The target is a GemA/Gp16 family phage protein from Edwardsiella tarda, possibly a single domain of it. Its site is largely helical and rich in arginine, and the binder is an antibody Fv. Every structure and effect described here is a prediction, and none rests on measured binding.

Target sequence: MRSNAIKLIHVARRTLGLDDETYRAMLATVIPGKSSCRDMSLQELKKVINALEDKGFIVKAAKRPRRMTS

Starting design: VH: QVQLKQSGPGLVQPSQSLSITCTVSGFSLTSYEVHWVRQSPGKGLEWLGVIAIGGNTEYNTPFTSRLSINKDNSKSQVFFKMNSLQSNDTAIYYCARISGFDDGGLDYWGQGTLVTVSA VL: DILLTQSPVILSVSPGERVSFSCRASQSVLDILHWYQQRTNGSPRLLIKYATQSVSGIPSRFSGSGSGTDFTLSINSVESEDIADYYCQQTLDDPLTFGAGTKLELK

This is the structural model for those sequences.
Amino acid sequence: MRSNAIKLIHVARRTLGLDDETYRAMLATVIPGKSSCRDMSLQELKKVINALEDKGFIVKAAKRPRRMTS
Amino acid sequence: QVQLKQSGPGLVQPSQSLSITCTVSGFSLTSYEVHWVRQSPGKGLEWLGVIAIGGNTEYNTPFTSRLSINKDNSKSQVFFKMNSLQSNDTAIYYCARISGFDDGGLDYWGQGTLVTVSA
Amino acid sequence: DILLTQSPVILSVSPGERVSFSCRASQSVLDILHWYQQRTNGSPRLLIKYATQSVSGIPSRFSGSGSGTDFTLSINSVESEDIADYYCQQTLDDPLTFGAGTKLELK
Repeated sequence: MRSNAIKLIHVARRTLGLDDETYRAMLATVIPGKSSCRDMSLQELKKVINALEDKGFIVKAAKRPRRMTS
Repeated sequence: QVQLKQSGPGLVQPSQSLSITCTVSGFSLTSYEVHWVRQSPGKGLEWLGVIAIGGNTEYNTPFTSRLSINKDNSKSQVFFKMNSLQSNDTAIYYCARISGFDDGGLDYWGQGTLVTVSA
Repeated sequence: DILLTQSPVILSVSPGERVSFSCRASQSVLDILHWYQQRTNGSPRLLIKYATQSVSGIPSRFSGSGSGTDFTLSINSVESEDIADYYCQQTLDDPLTFGAGTKLELK
């Protein structure tokens, strides 16, 4: 599950065309004090996915991530 | 200049531990994660694990019970330890830096440490 | 695990010829695939990142193409210093995996 979340974040970053600095800054804004997915818990990774969805990332129809309420 | 320099023993007795120190220069361990890869005739290039910028580690599944990676940011050193070596662990062991993102290529590699596990 | 299949096992060419290396992934890795050169007794050297992107210090005769599951590394005019093994690697999904390599040799 955690590996799937990291994979999805890599897909989203590439799809949205985020450069390294923008991506690292986005991570640190969403999860204060962290700028690498490998340092994040599953809960933190889900927050990053939600932030990427807010930027326009859309997951393919086989499984659509829902907006996280918490 | 970016460099990764490796140390550690070349010959290891069966069931003993392997320790390799990777000393980096030209970049900060607070800005780049370091990966470990080995190369053997039987399995080719094989990813072993990573220590992330913040110090978290991920290990390839076959190694989770016997591999430990640590680092000291102030000394620019990454420490690789693998326990319970057997003959099929004979390989060249590398530390390598990832370029930029978590999904980047390994842009700088150590010189490699040949580890031979005696019969 | 994502399997990377490289072909052929050995490429034999004359200096100055164009050569291409194939890497096929068992599932899509998008463009998150990298190419390495390894000379005898040397460490791997990153040649191409993200399937097509140049790497500083790498001669312009090296180029990459492809996406998804089918990738190609090309050398447009082989030089003697290009005698080496060539590997592809995916970094989309853990465990990170490498192809088995293609050996380039000169006739």

H: and L: mark the antibody's heavy and light chains, each numbered sequentially, and residues without a prefix belong to the target. Each round mutates the best design so far and is compared with it.

Q: What does L:Tyr50 to Ser do in CDR-L2, where the ring lies against Arg14?

A: Predicted affinity stays about level, so the starting design stands. Serine hydrogen-bonds to Arg14, and H:Asp103 gains a salt bridge there, while H:Asp102 loses its bridge to Arg24. These exchanges may roughly cancel.

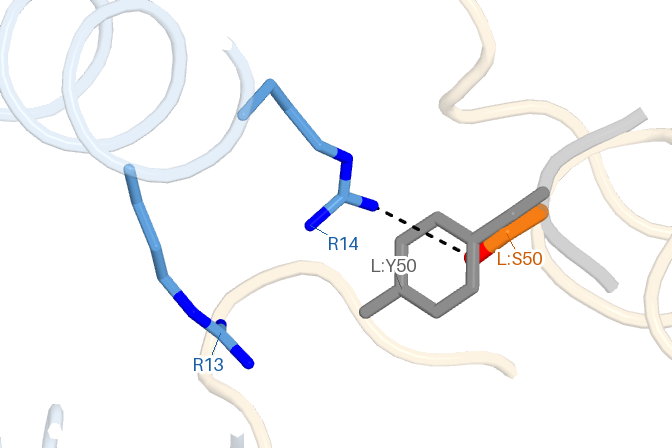
L:Tyr50 to Ser beside Arg13 and Arg14, with the old side chain gray, the new one orange and target residues blue. Here and below, any dashes link polar atoms that lie close in one sampled model; the description keeps to bonds found in a majority of the models.

Q: The backbone of H:Gly54, in CDR-H2, hydrogen-bonds to Asp39. How does H:Gly54 to Arg fare?

A: It underperforms badly in silico and is dropped. No reliable binding pose emerges. Although arginine could in principle pair with Asp39, the loop may need glycine's small size or backbone freedom.

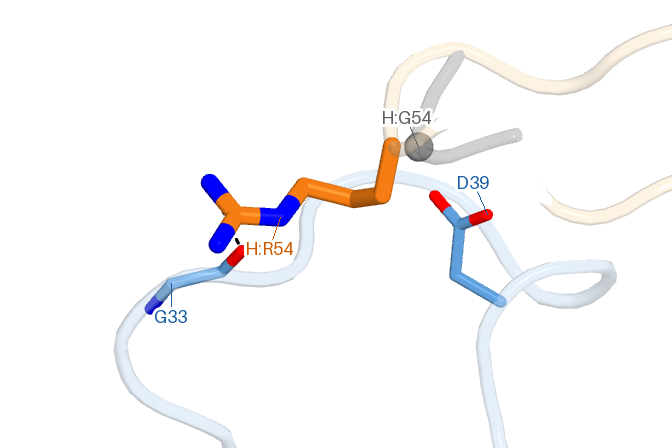
H:Gly54 to Arg, with Gly33 and Asp39.

Q: What about H:Ala52 to Glu, replacing a CDR-H2 methyl group that rests on Arg38?

A: The modelled interaction gets much weaker, and alanine stays. The complex cannot be placed with confidence. Arg38 already pairs with H:Glu33 and L:Asp94, so another acid may crowd a snug, negatively charged pocket.

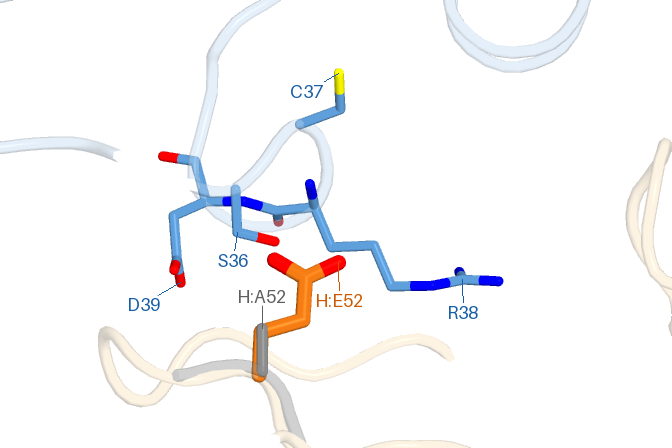
H:Ala52 to Glu overlaid on the earlier design's pose, with Ser36, Cys37, Arg38 and Asp39.

Q: L:Gln27 in CDR-L1 has no stable target contact, and L:Leu92 in CDR-L3 leans on Lys7. What follows from L:Gln27 to Tyr with L:Leu92 to Gln?

A: Predicted binding hardly changes, and neither is kept. The tyrosine also lacks a lasting contact, glutamine still meets Lys7, and L:Tyr50 adds a hydrogen bond to Arg13. Lys7 seems to accept either a polar or a greasy neighbor.

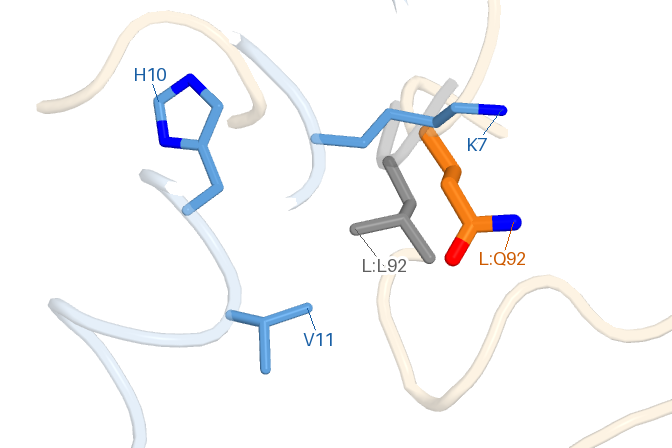
L:Leu92 to Gln, with Lys7, His10 and Val11.

Q: In CDR-H3, H:Asp102 touches His10, forms a salt bridge with Arg24 and hydrogen-bonds to the Cys37 backbone. H:Asp103 touches His10 and pairs with Arg13. What happens with H:Asp102 to Phe and H:Asp103 to Lys?

A: The pair performs about as well in silico and is not adopted. Phenylalanine packs against Arg13, Asp20, Tyr23 and Arg24, while lysine keeps the His10 contact but brings positive charge near Arg38. Neighboring loop contacts shift too. New packing may offset the lost salt bridges.

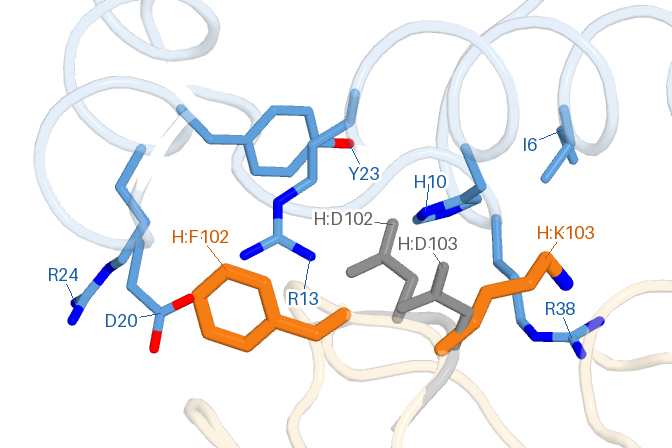
H:Asp102 to Phe and H:Asp103 to Lys, with His10, Arg13, Asp20, Tyr23, Arg24 and Arg38.

Q: H:Gly55 in CDR-H2 only grazes Asp39. What is the effect of H:Gly55 to Lys?

A: The modelled interaction is about as strong as before, so glycine remains. The new residue hydrogen-bonds to Asp39 through its backbone, and its charge finds no partner, which may explain the indifference.

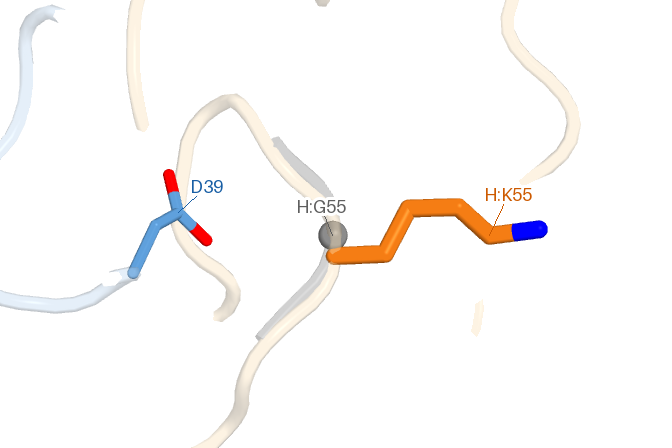
H:Gly55 to Lys, with Asp39.

Q: What if H:Glu33 to Arg, at the CDR-H1 salt bridge to Arg38, accompanies H:Asp102 to Asn, at the contact with His10, Arg24 and Cys37?

A: Predicted affinity decreases sharply, and the pair is discarded. There is no dependable pose to inspect. Repulsion between the new arginine and Arg38 is plausible, but this round alone cannot separate the mutations.

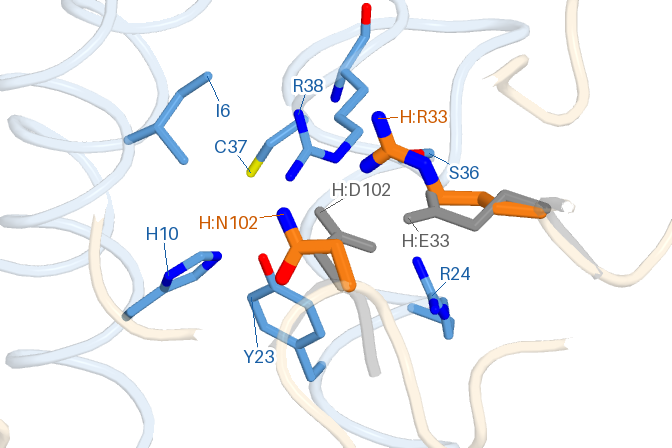
H:Glu33 to Arg and H:Asp102 to Asn overlaid on the earlier design's pose, with His10, Arg24, Cys37 and Arg38.

Q: And H:Asp102 to Asn alone, changing that same partner of His10, Arg24 and Cys37?

A: This is predicted to improve binding, and it becomes the best design so far. Asparagine retains only the His10 contact, while L:Ile32 gains packing on His10 and L:Tyr50 hydrogen-bonds to Arg13. A neutral amide may be cheaper to bury than a carboxylate, though the contacts do not fully explain the gain. The result also points to H:Glu33 to Arg as the previous round's problem.

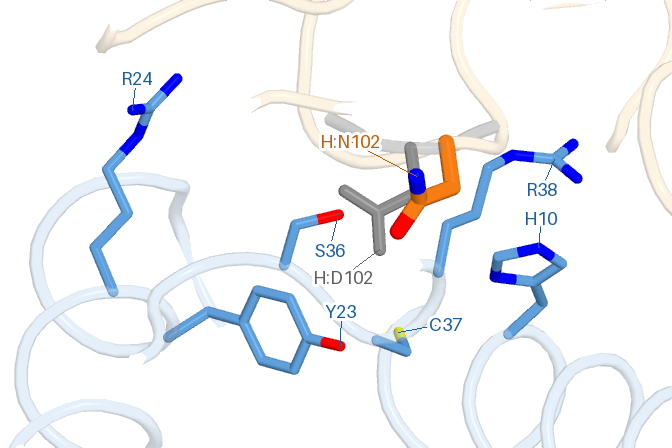
H:Asp102 to Asn, with His10, Tyr23, Arg24, Ser36, Cys37 and Arg38.

Q: H:Phe101 in CDR-H3 now rests on Tyr23 and Arg24, and L:Asp94 in CDR-L3 pairs with Arg38. How do H:Phe101 to Leu and L:Asp94 to Pro compare?

A: Together they are predicted to weaken binding, and both are dropped. Leucine keeps the same partners, but proline has no steady hold on the target. Despite new Arg38 contacts from H:Glu33 and H:Asn102, the missing salt bridge is a likely cost. The lost ring could also matter.

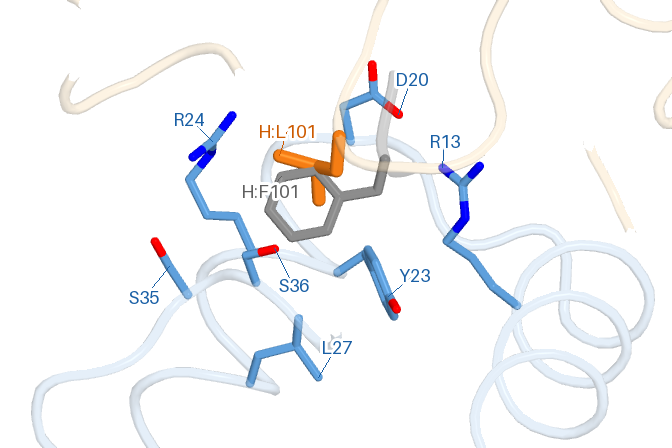
H:Phe101 to Leu, with Arg13, Asp20, Tyr23 and Arg24.

Q: H:Asn102 touches His10, and H:Asp103 engages His10 and Arg13. What comes of H:Asn102 to Leu with H:Asp103 to Glu?

A: The variant underperforms in silico and is set aside. Leucine packs on His10, Arg13 and Tyr23. Glutamate hydrogen-bonds to His10 and pairs with Arg38 instead of Arg13, while L:Ile32 loses His10. The loop may sit less comfortably, but neither mutation can be singled out.

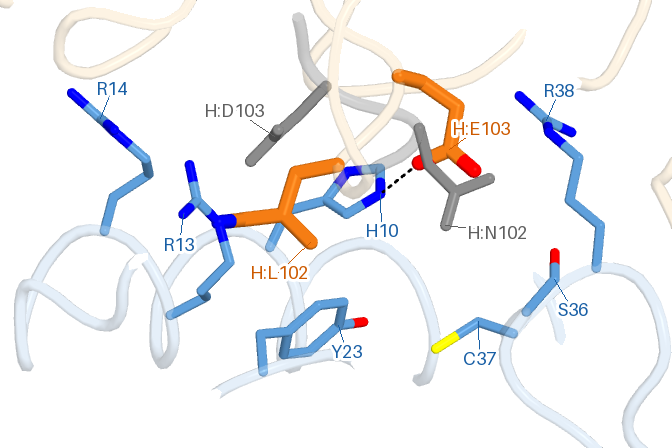
H:Asn102 to Leu and H:Asp103 to Glu, with His10, Arg13, Tyr23 and Arg38.

Q: What about H:Phe101 to Tyr, at the contact with Tyr23 and Arg24, plus H:Asp103 to Gly, at the contact with His10 and Arg13?

A: Predicted affinity is essentially unchanged, and the best design so far stands. Tyrosine makes a backbone hydrogen bond to Arg13, glycine merely brushes His10 and Arg13, and L:Tyr50 loses its bond to Arg13. The H:Asp103 salt bridge appears dispensable, at least in this combination.

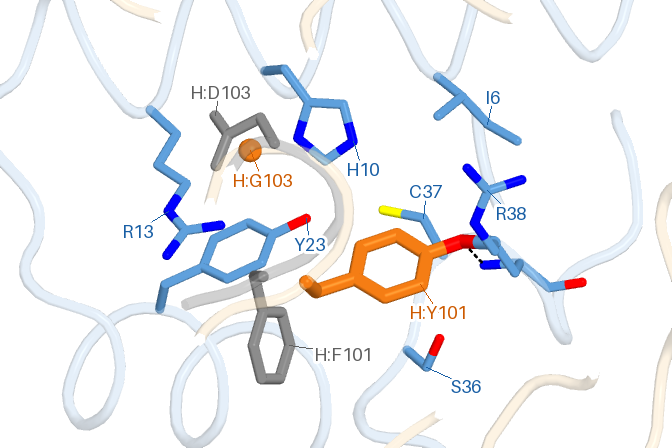
H:Phe101 to Tyr and H:Asp103 to Gly, with His10, Arg13 and Tyr23.

Q: How does H:Gly54 to His fare, at the backbone hydrogen bond to Asp39?

A: It is predicted to impair binding, so glycine stays. Histidine preserves that bond, packs on Lys34 and Asp39, and hydrogen-bonds to the Gly33 backbone. H:Ile53 also gains a backbone bond to Asp39. The added contacts do not account for the decline, which may reflect strain in the loop.

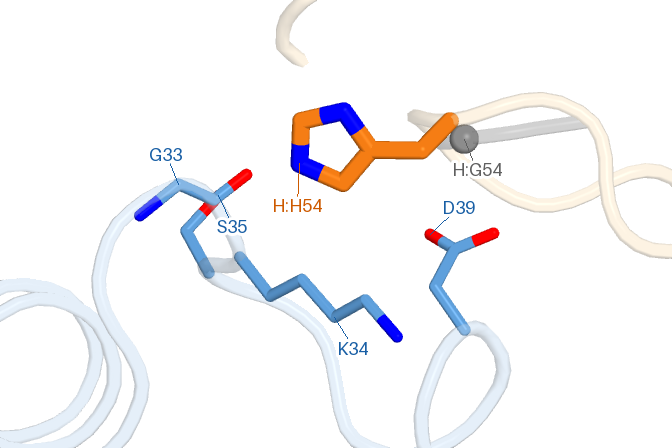
H:Gly54 to His, with Gly33, Lys34, Ser35 and Asp39.

Q: L:Ile32 in CDR-L1 lies against His10 and Arg14. What happens when L:Ile32 to Met joins H:Gly54 to Arg, at the Asp39 contact?

A: Predicted affinity decreases steeply, and neither is retained. No convincing pose forms. The arginine had this effect alone in the starting design, so little can be concluded about methionine.

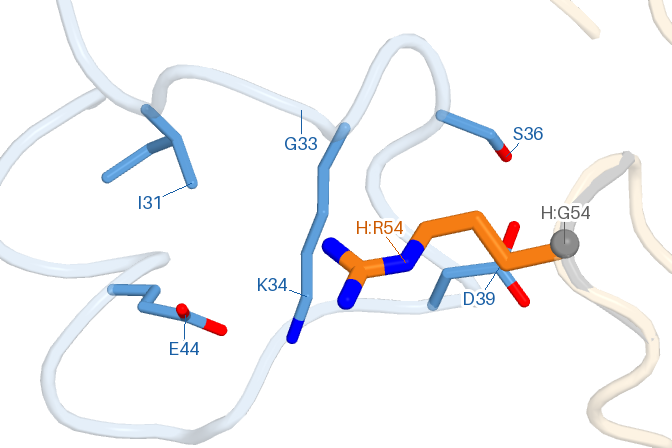
H:Gly54 to Arg overlaid on the earlier design's pose, with Gly33, Lys34, Ser36 and Asp39.

Q: What is the result of H:Gly54 to Leu, again beside Asp39, with H:Asp103 to Tyr, replacing the partner of His10 and Arg13?

A: The modelled interaction gets weaker, and the pair is dropped. Tyrosine packs on His10, Arg13 and Arg14 and hydrogen-bonds to Arg13. Leucine keeps the backbone bond and touches Lys34 and Asp39, but H:Gly55 and H:Asn56 lose contacts with Asp39, and H:Ile53 trades Ser36 for Asp39. This suggests a disturbed CDR-H2, consistent with the other glycine replacements here, though tyrosine may share the cost.

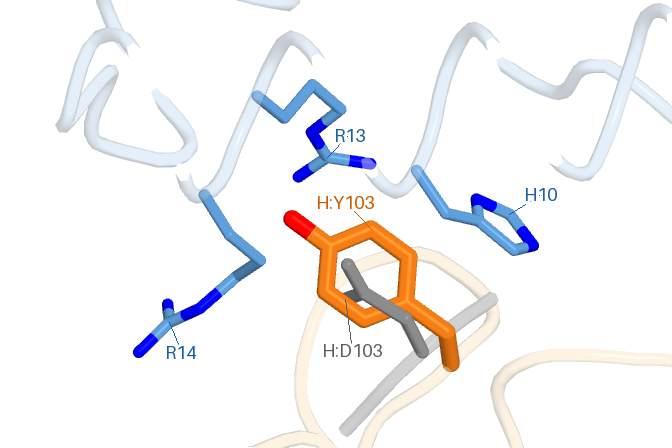
H:Asp103 to Tyr, with His10, Arg13 and Arg14.

Q: In CDR-H2, H:Ile53 rests on Ser36 and H:Glu58 forms a salt bridge with Arg2. What do H:Ile53 to Asn and H:Glu58 to Trp do?

A: Predicted affinity increases, and both are carried forward. Asparagine stays against Ser36 and hydrogen-bonds to Ser35. Tryptophan packs on Arg2, Ser3, Ile6 and Arg38 and hydrogen-bonds to the Arg38 backbone. H:Glu33 gains a bond to Ser36, while H:Gly55 loses its bond to Asp39 and H:Asn102 leaves His10. Broad ring packing and a polar match for the serines probably outweigh the losses, but their separate shares are unknown.

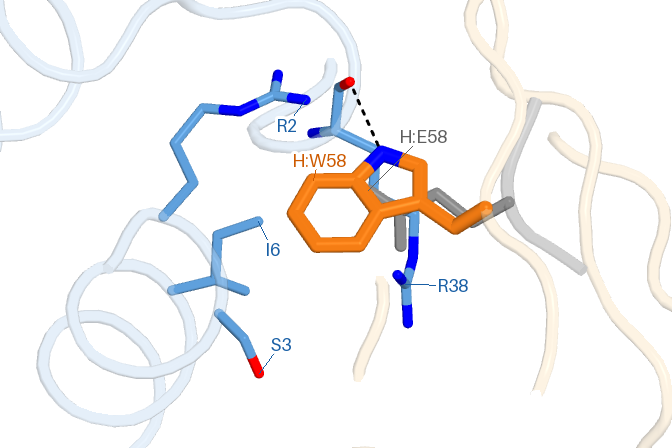
H:Glu58 to Trp, with Arg2, Ser3, Ile6 and Arg38.

Q: Which design is best overall?

A: The one combining H:Asp102 to Asn, H:Ile53 to Asn and H:Glu58 to Trp. It far outperforms the starting design in silico, with a confidently modelled interface in which H:Asn102 now hydrogen-bonds to Ser36 and the Cys37 backbone.

Final design: VH: QVQLKQSGPGLVQPSQSLSITCTVSGFSLTSYEVHWVRQSPGKGLEWLGVIANGGNTWYNTPFTSRLSINKDNSKSQVFFKMNSLQSNDTAIYYCARISGFNDGGLDYWGQGTLVTVSA VL: DILLTQSPVILSVSPGERVSFSCRASQSVLDILHWYQQRTNGSPRLLIKYATQSVSGIPSRFSGSGSGTDFTLSINSVESEDIADYYCQQTLDDPLTFGAGTKLELK

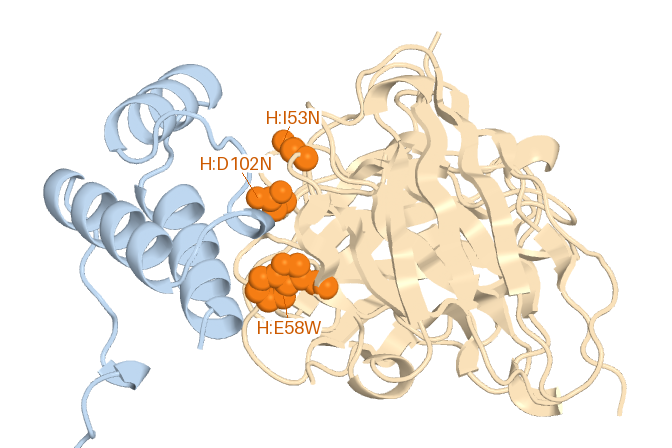
The whole final complex, with the target pale blue, the binder pale orange and side chains that differ from the start as orange spheres.

Q: What does this target want from a binder?

A: The predictions favor enclosing Arg38 with acids at H:33 and L:94 and compact nonpolar side chains at H:50 and H:52. Around Ser35 to Asp39, they favor neutral hydrogen-bonding residues, namely H:Asn53, H:Asn56 and H:Asn102, with glycine at H:54. A broad aromatic at H:58 covers Arg2, Ser3 and Ile6, although it was tested only alongside H:Asn53.

Across the helices, the best model places H:Phe101 against Arg13, Asp20, Tyr23 and Arg24, and L:Ile32 against His10 and Arg14. L:Asp31, L:Asp93 and H:Asp103 pair with Arg14, Lys7 and Arg13, respectively. H:55, L:27, L:50 and L:92 tolerate the replacements tried.

The predictions argue against larger residues at H:54, glutamate at H:52 and positive charge at H:33. Despite the site's many arginines, they favor keeping the acids that flank Arg38 over adding or preserving negative charge everywhere.